# Designing a minibinder for V-type ATP synthase subunit F

A binder at this site had to cover a broad, mostly hydrophobic surface of helices and strands while accommodating the acidic side chains and exposed backbone around it. The target was V-type ATP synthase subunit F from an Omnitrophica bacterium. Nothing was tested at the bench: every structure and effect on binding is a model's prediction.

Target sequence: MKLKVIGSEKIVNLMRLTGVEGEVALDSQSALTALKTALQENAVVLMTYSLSKELTSEISALSRERPDFVILEIPEPGGEMPTIEETQKLLEESVGIKLR

Starting binder: MTEEKKYMVQIIVQALQNQFKGNKGNSKFARKKAEKAVKALAENGVLPKEFAEEILKQIRKDE

This is the structural model for those sequences.
Amino acid sequence: MKLKVIGSEKIVNLMRLTGVEGEVALDSQSALTALKTALQENAVVLMTYSLSKELTSEISALSRERPDFVILEIPEPGGEMPTIEETQKLLEESVGIKLR
Amino acid sequence: MTEEKKYMVQIIVQALQNQFKGNKGNSKFARKKAEKAVKALAENGVLPKEFAEEILKQIRKDE
Repeated sequence: MKLKVIGSEKIVNLMRLTGVEGEVALDSQSALTALKTALQENAVVLMTYSLSKELTSEISALSRERPDFVILEIPEPGGEMPTIEETQKLLEESVGIKLR
Repeated sequence: MTEEKKYMVQIIVQALQNQFKGNKGNSKFARKKAEKAVKALAENGVLPKEFAEEILKQIRKDE
């Protein structure tokens, strides 16, 4: 199953370091175009919240047309996010797995 | 695990928690999407398979 990220240059470059395909989108119209292309490829999409919040109606319509459609809304770099330490602690407490 | 991978895991875990563990969605529909997303992340090497398996257990446990 294909995975694609749509967002700012920073998040796209970060995901590319792990081998994930990405599309840089500077506005909601470009993001919507990239999203539609990813859906034709049956991709799971990672989209930054700054873009997805402008596309709420369009995402709802696409989800209605494609019930298997999956978008994960991700935070922008520099937004509110747990630290690596907090994420490690949550995973260790919940599932007993260490990130390191 | 590199700093870039740790950061990406953090983003992904937060996104999954925000979208699929909250009170706001249809729980059955949200669970199906969460499972698909976790499987895709593991298949692409973004999320370690051990983490993916444990996250899937937690999703099913809330059922």

The 63-residue binder had three helices. Helix 1 lay across target L14, M15, T18 and L72–P82, helix 2 met the target's N-terminus and D68–L72, and helix 3 touched its C-terminal end. The starting design was the first lead, and each design was built on the current lead and compared with it.

## The rim of the hydrophobic face

In silico, the affinity of Q17V/F29Y/F51N was on par with the current lead's. On helix 1, V17 packed against target L90 and L91, where glutamine had only grazed L90. On helix 3, N51 kept target L99 but gave up the phenylalanine's contacts with L91 and I97, so a gain and a loss may have cancelled. Binder position 29 still just brushed target P67.

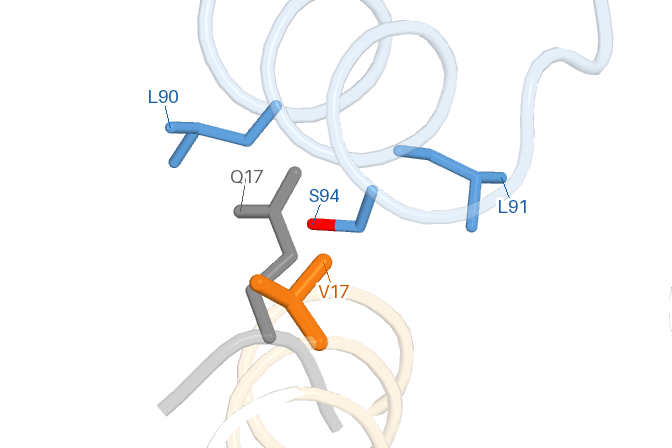
Q17V beside target L90, L91 and S94, with the old side chain gray, the new one orange and target residues blue. Only one of the repeated predictions is pictured each time, with dashes for its possible hydrogen bonds; the text follows the consensus of the predictions, so the two can differ.

Consider A37Q/A40S/E54P: predicted affinity was lowered, and no reliable pose emerged. The helix 2 alanines had rested on target L72 (A37) and M1 and V44 (A40), while binder E54 had touched target I97. Polar groups against that greasy surface, or a proline disrupting helix 3, could each have been responsible.

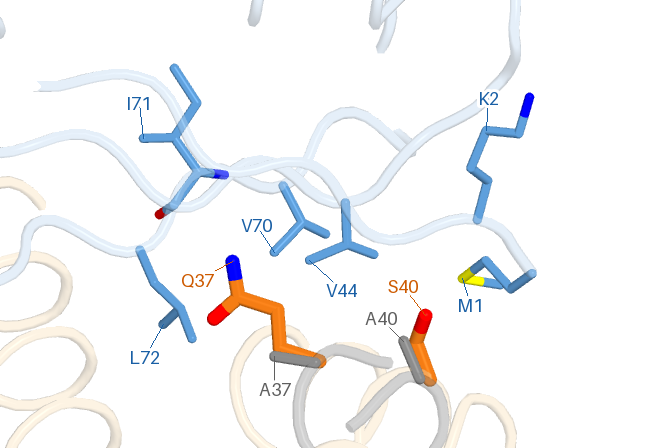
A40S and A37Q laid onto the earlier pose, near target M1, V44, V70 and L72.

Upon K5R/N18Y, the modelled complex formed about as readily as before. Neither helix 1 position had held a steady contact. R5 now barely reached target T18, and Y18 found no lasting partner, so the larger side chains added little in this setting.

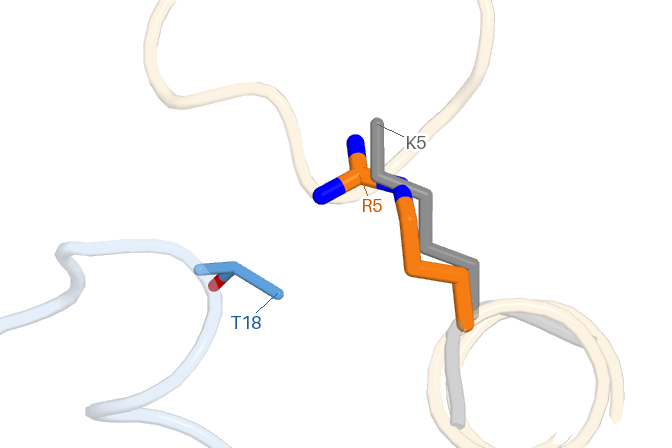
K5R beside target T18.

The model said E4L/F51V left the interface about as strong. Binder L4 packed on target L14 and L17 just as glutamate had, suggesting that the glutamate's carbon stem already did that job. V51 lost most of the phenylalanine's packing, while binder V9 picked up target L99.

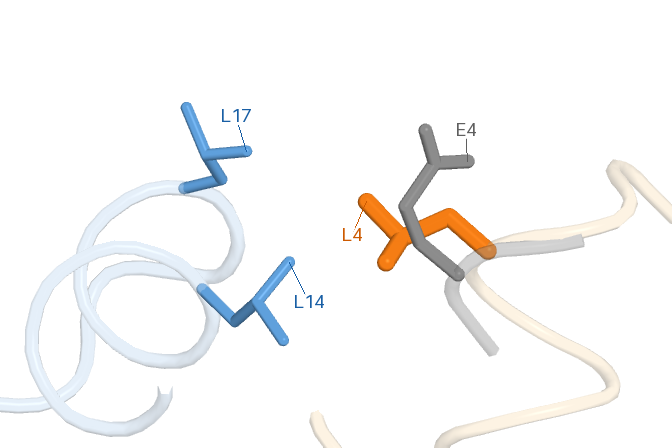
E4L beside target L14 and L17.

In the Q10S/A37V/F51L variant, the predicted bond with the target was about as strong as the current lead's. Binder S10 kept target T87 but lost the glutamine's hydrogen bond to the P82 backbone. V37 traded target L72 for V44, and L51 held only target L99. The interface seemed tolerant of these losses.

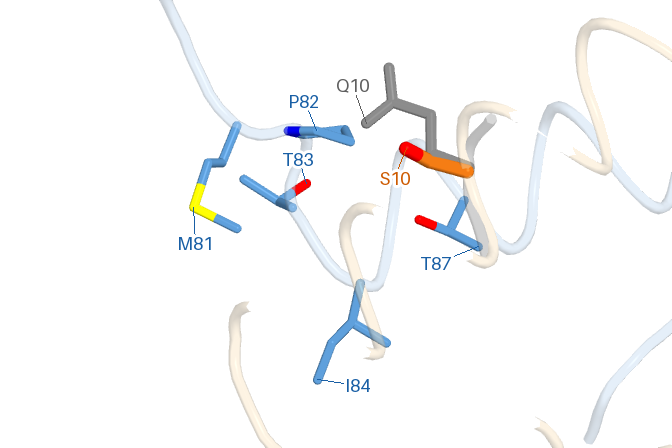
Q10S near target M81, P82, I84 and T87.

In silico, Q17M/E50N matched the current lead in affinity. The flexible methionine reached target L90 and V95, while position 50 on helix 3 stayed out of contact. Once again, extra hydrophobic packing at binder position 17 came with no net gain.

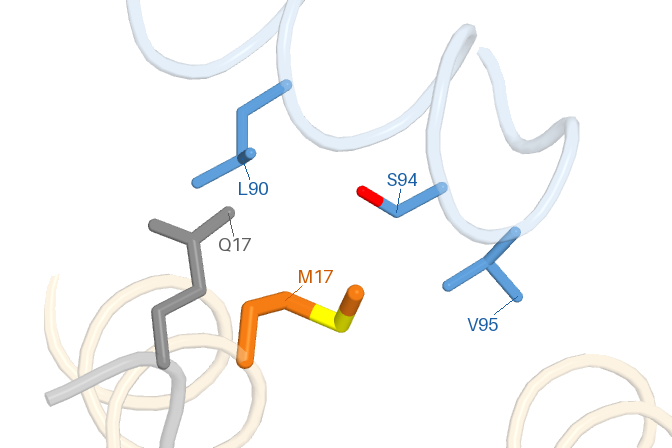
Q17M beside target L90, S94 and V95.

With E4G/Q58I, predicted affinity fell and the model could not place the binder confidently. Glycine removed the side chain that had covered target L14 and L17, and it also tends to loosen helices. Isoleucine replaced a helix 3 glutamine that had lain on target V95. Either could have contributed, and the starting design remained the lead.

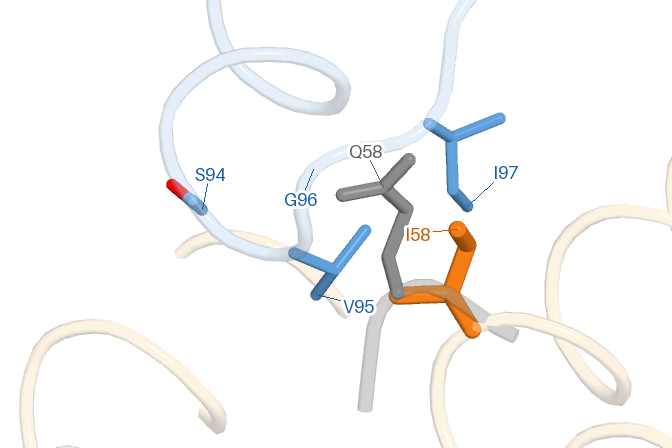
Q58I near target S94, V95, G96 and I97.

## Helix 1 and the target's L72–P82 stretch

Upon M8V/A15G/N18Y, the complex was predicted to form more readily, and this design became the lead. Binder V8 added target L14 to the methionine's contacts with M15 and T18. G15 skimmed target L72–P75, where alanine had pressed on I74. Y18, previously idle, now packed against target Y49, E73, M81 and P82. The smaller side chains may have let helix 1 settle where the ring could reach, though their contributions were not separated.

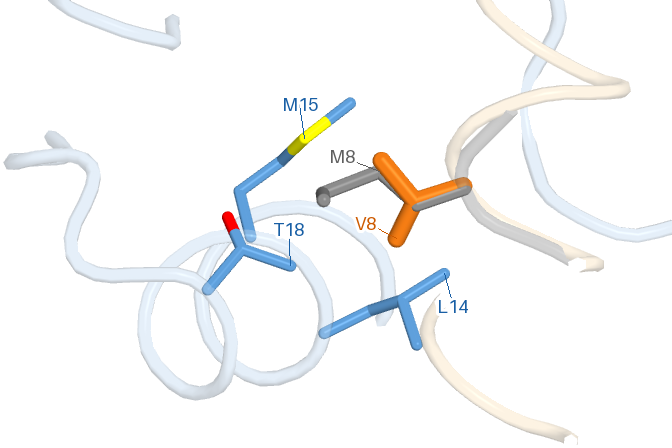
M8V near target L14, M15 and T18, with the old binder laid onto the new pose.

The model said Q14K/V46L weakened the interface. Binder K14 kept target P75 and added P82. In the loop after helix 2, L46 packed on target T18 and V20, which valine had only grazed, while binder L41 lost target L3. These contacts did not clearly explain the decline.

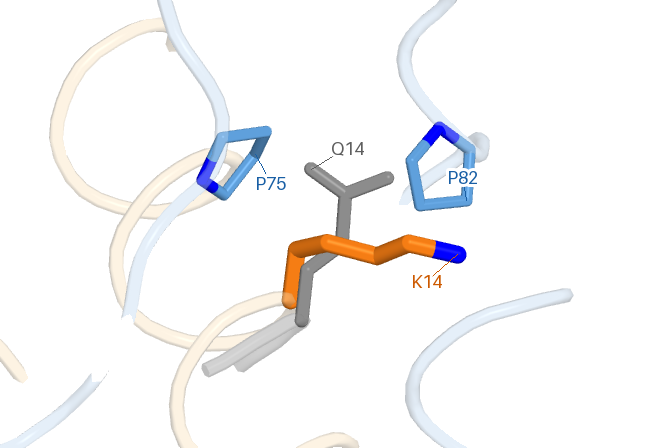
Q14K near target P75 and P82, with the old binder laid onto the new pose.

In the Y7E/Q14K variant, the computed bond was stronger, making it the new lead. Binder E7 kept target L14 but surrendered the tyrosine's packing on P77 and hydrogen bond to the G78 backbone. Binder I11 took up target P77, and K14 stayed on target P75. Q14K had now appeared on both sides of the ledger, so its partner mutation evidently mattered, although the contacts did not show why.

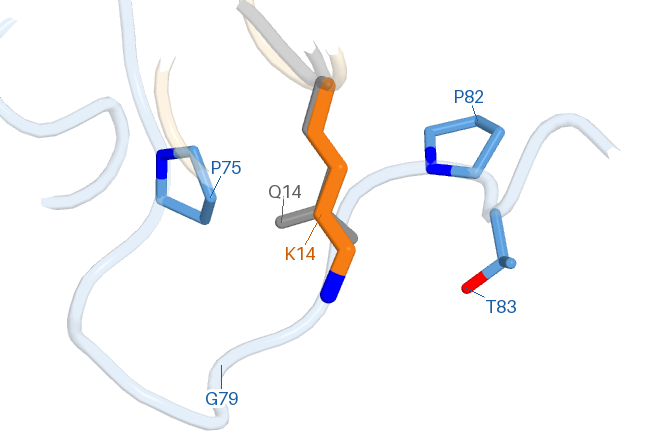
Q14K near target P75, G79, P82 and T83, with the old binder laid onto the new pose.

In silico, the affinity of K5R/G22R/E35I improved, and all three mutations were carried forward. R22, on helix 1, formed a salt bridge with target E73, which glycine had no side chain to reach. Binder R5 now packed on target T18, while I35 on helix 2 made no steady contact. The new charge pair was a plausible source of the gain, but was not tested alone.

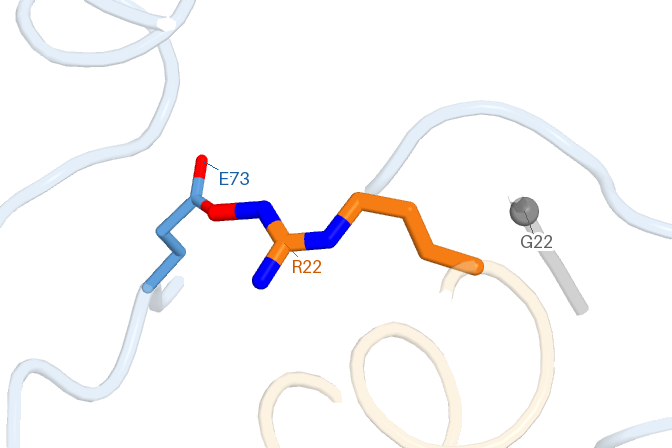
G22R beside target E73.

Consider I11M/F29I: predicted affinity was lowered. Binder I11 had nestled among the target's own I11, I74, P75 and P77; methionine gained L14 but let go of I74. Binder position 29 had no steady contact before or after. A compact, branched side chain may have filled that pocket better than a flexible one.

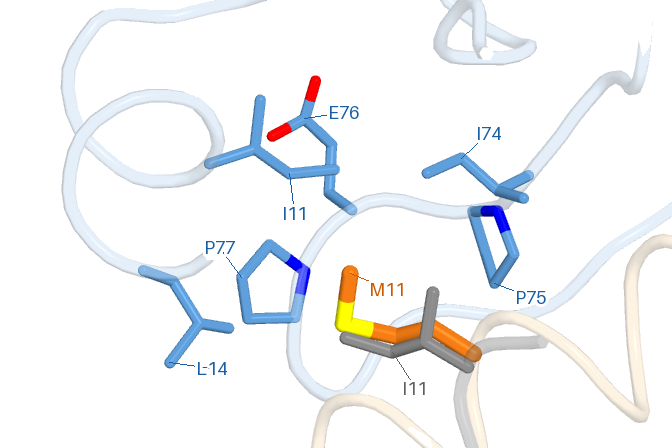
I11M among target I11, L14, I74, P75 and P77.

Upon E4V/G15E, the modelled complex formed far less readily, with no dependable pose. Binder G15 had lain close to target L72–P75 and M81, so glutamate would probably have crowded that surface and brought its charge near target E73. Valine at binder position 4 might also have covered target L14 and L17 poorly.

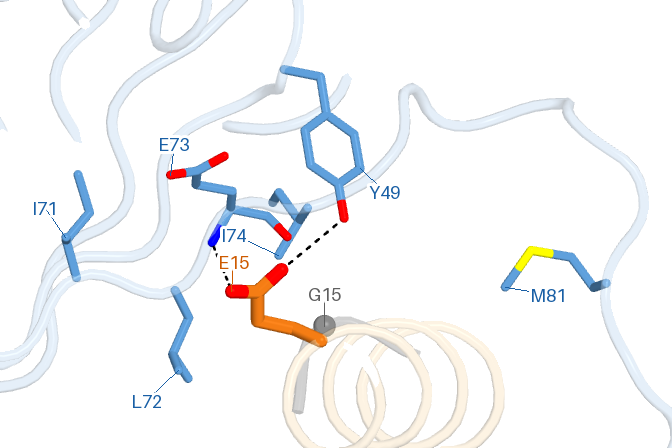
G15E near target Y49, L72, E73, I74 and M81.

The model said E7Q/K21R/R22D weakened the interface. Binder D22 lost the salt bridge and put a like charge near target E73. R21 only grazed target T83, whereas lysine had packed on I84 and T87, and Q7 kept target L14. The charge reversal was the likeliest cause, though not an isolated one.

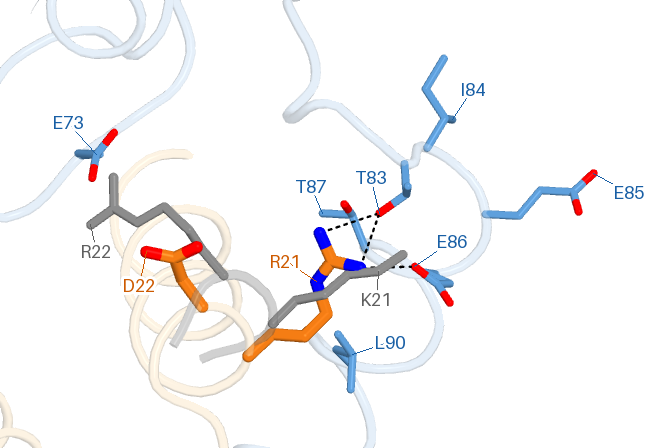
K21R and R22D near target E73, T83, I84, E85 and T87.

In the V9N/Y18R/K21E variant, the predicted bond was weaker and the pose shifted. Binder N9 lost the valine's contact with target L99. R18 made only glancing contacts in place of the ring's packing on target Y49, M81, P82 and I84, and E21 left target I84 and T87. Helix 1 had shed nonpolar packing at each mutated position, which probably explained the decline.

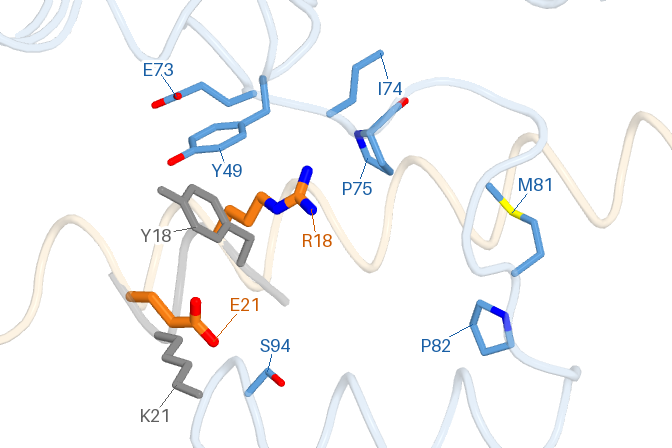
Y18R and K21E near target Y49, E73, M81, P82 and S94.

## The target's strands and neighboring surfaces

In silico, the affinity of K33M/L41V declined. On helix 2, methionine still packed on target V70 but lacked the amino group that had hydrogen-bonded to the F69 backbone. Binder V41 packed on target L3, which leucine had barely reached. The missing hydrogen bond was a reasonable suspect.

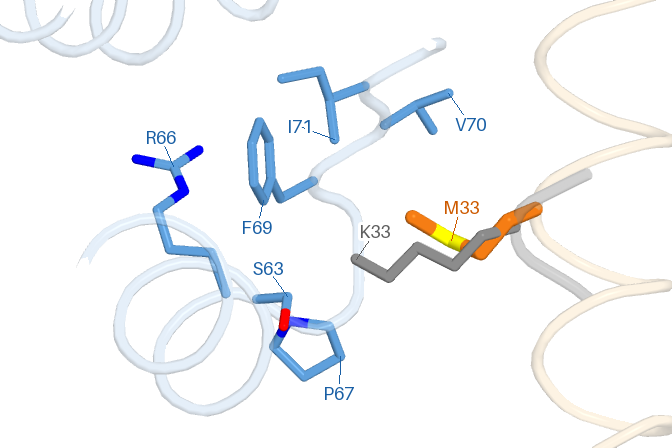
K33M near target S63, R66, P67, F69 and V70.

With V8F/A37V, predicted affinity was lowered and the binder moved. F8 kept target M15 and T18 but lost L14, while V37 gained target L72. Binder E4, V9 and V13 also lost contacts. Since A37V had appeared earlier in a neutral design, the ring wedged under helix 1 seemed the likelier problem.

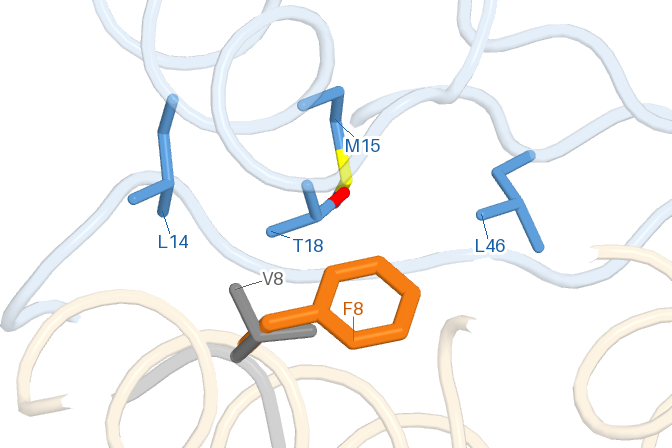
V8F near target L14, M15, T18 and L46.

Upon I12L/D62N, the complex was predicted to form more readily, and both mutations were kept. On helix 1, L12 just reached target L46, where isoleucine had no steady contact, and N62 on helix 3 lost a faint contact with target L90. Elsewhere, binder V13 gained target L91 and E92, and binder Q17 hydrogen-bonded to the target's Q88 backbone. Any benefit therefore looked indirect.

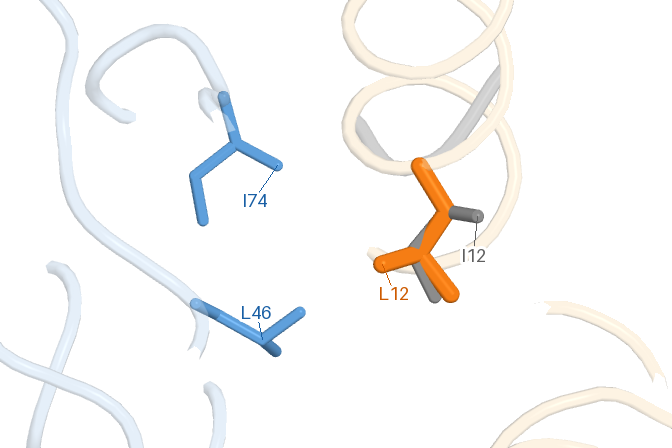
I12L near target L46 and I74.

The model said E4A/K21R/E63N weakened the interface. Binder A4 hardly reached target L14 and L17. R21 packed on target I84 and T87 but lost the lysine's salt bridge to E85, so keeping the charge had not preserved the pairing. The binder's terminal position 63 stayed out of contact.

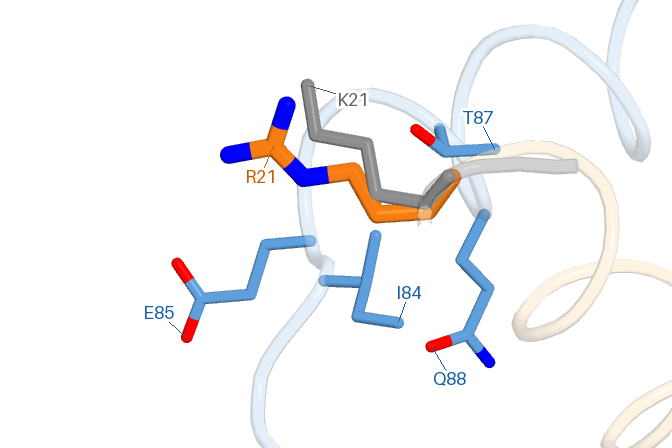
K21R near target I84, E85, T87 and Q88.

## The assembled interface

The best design overall was the I12L/D62N lead, with a confidently modelled interface and predicted binding far better than the start's. It carried K5R/Y7E/M8V/I12L/Q14K/A15G/N18Y/G22R/E35I/D62N.

Final binder: MTEERKEVVQILVKGLQYQFKRNKGNSKFARKKAIKAVKALAENGVLPKEFAEEILKQIRKNE

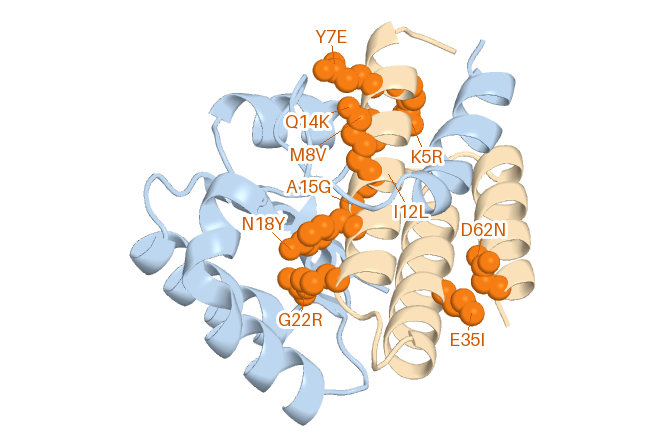
The final complex, with the target pale blue, the binder pale orange and side chains that differ from the start as orange spheres.

## What this target wants

The predictions favored a close-fitting helix 1, although mutations always came in groups and single-position preferences remain inferences. Binder V8 covered target L14, M15 and T18; binder I11 filled the pocket at target I74, P75 and P77; and binder G15 left room, apparently letting the aromatic Y18 reach target Y49, M81 and P82. Binder V9 and V13 held the target's C-terminal helix. Position 4 seemed to need enough length, as in glutamate or leucine, to cover target L14 and L17.

Around that core, the models favored positive side chains: binder R22 paired with target E73, K21 with E85, and K14 with E80. Binder K33 donated hydrogen bonds to the target backbone around F69. Binder position 51 accepted varied side chains early on.

The predictions argued against bulk at binder positions 8 and 15, methionine at 11, acidic residues at 15, 21 or 22, arginine at 21, and loss of the Y18 ring or the K33 amino group. Polar replacements for the helix 2 alanines and proline in helix 3, tried only together, were also disfavored.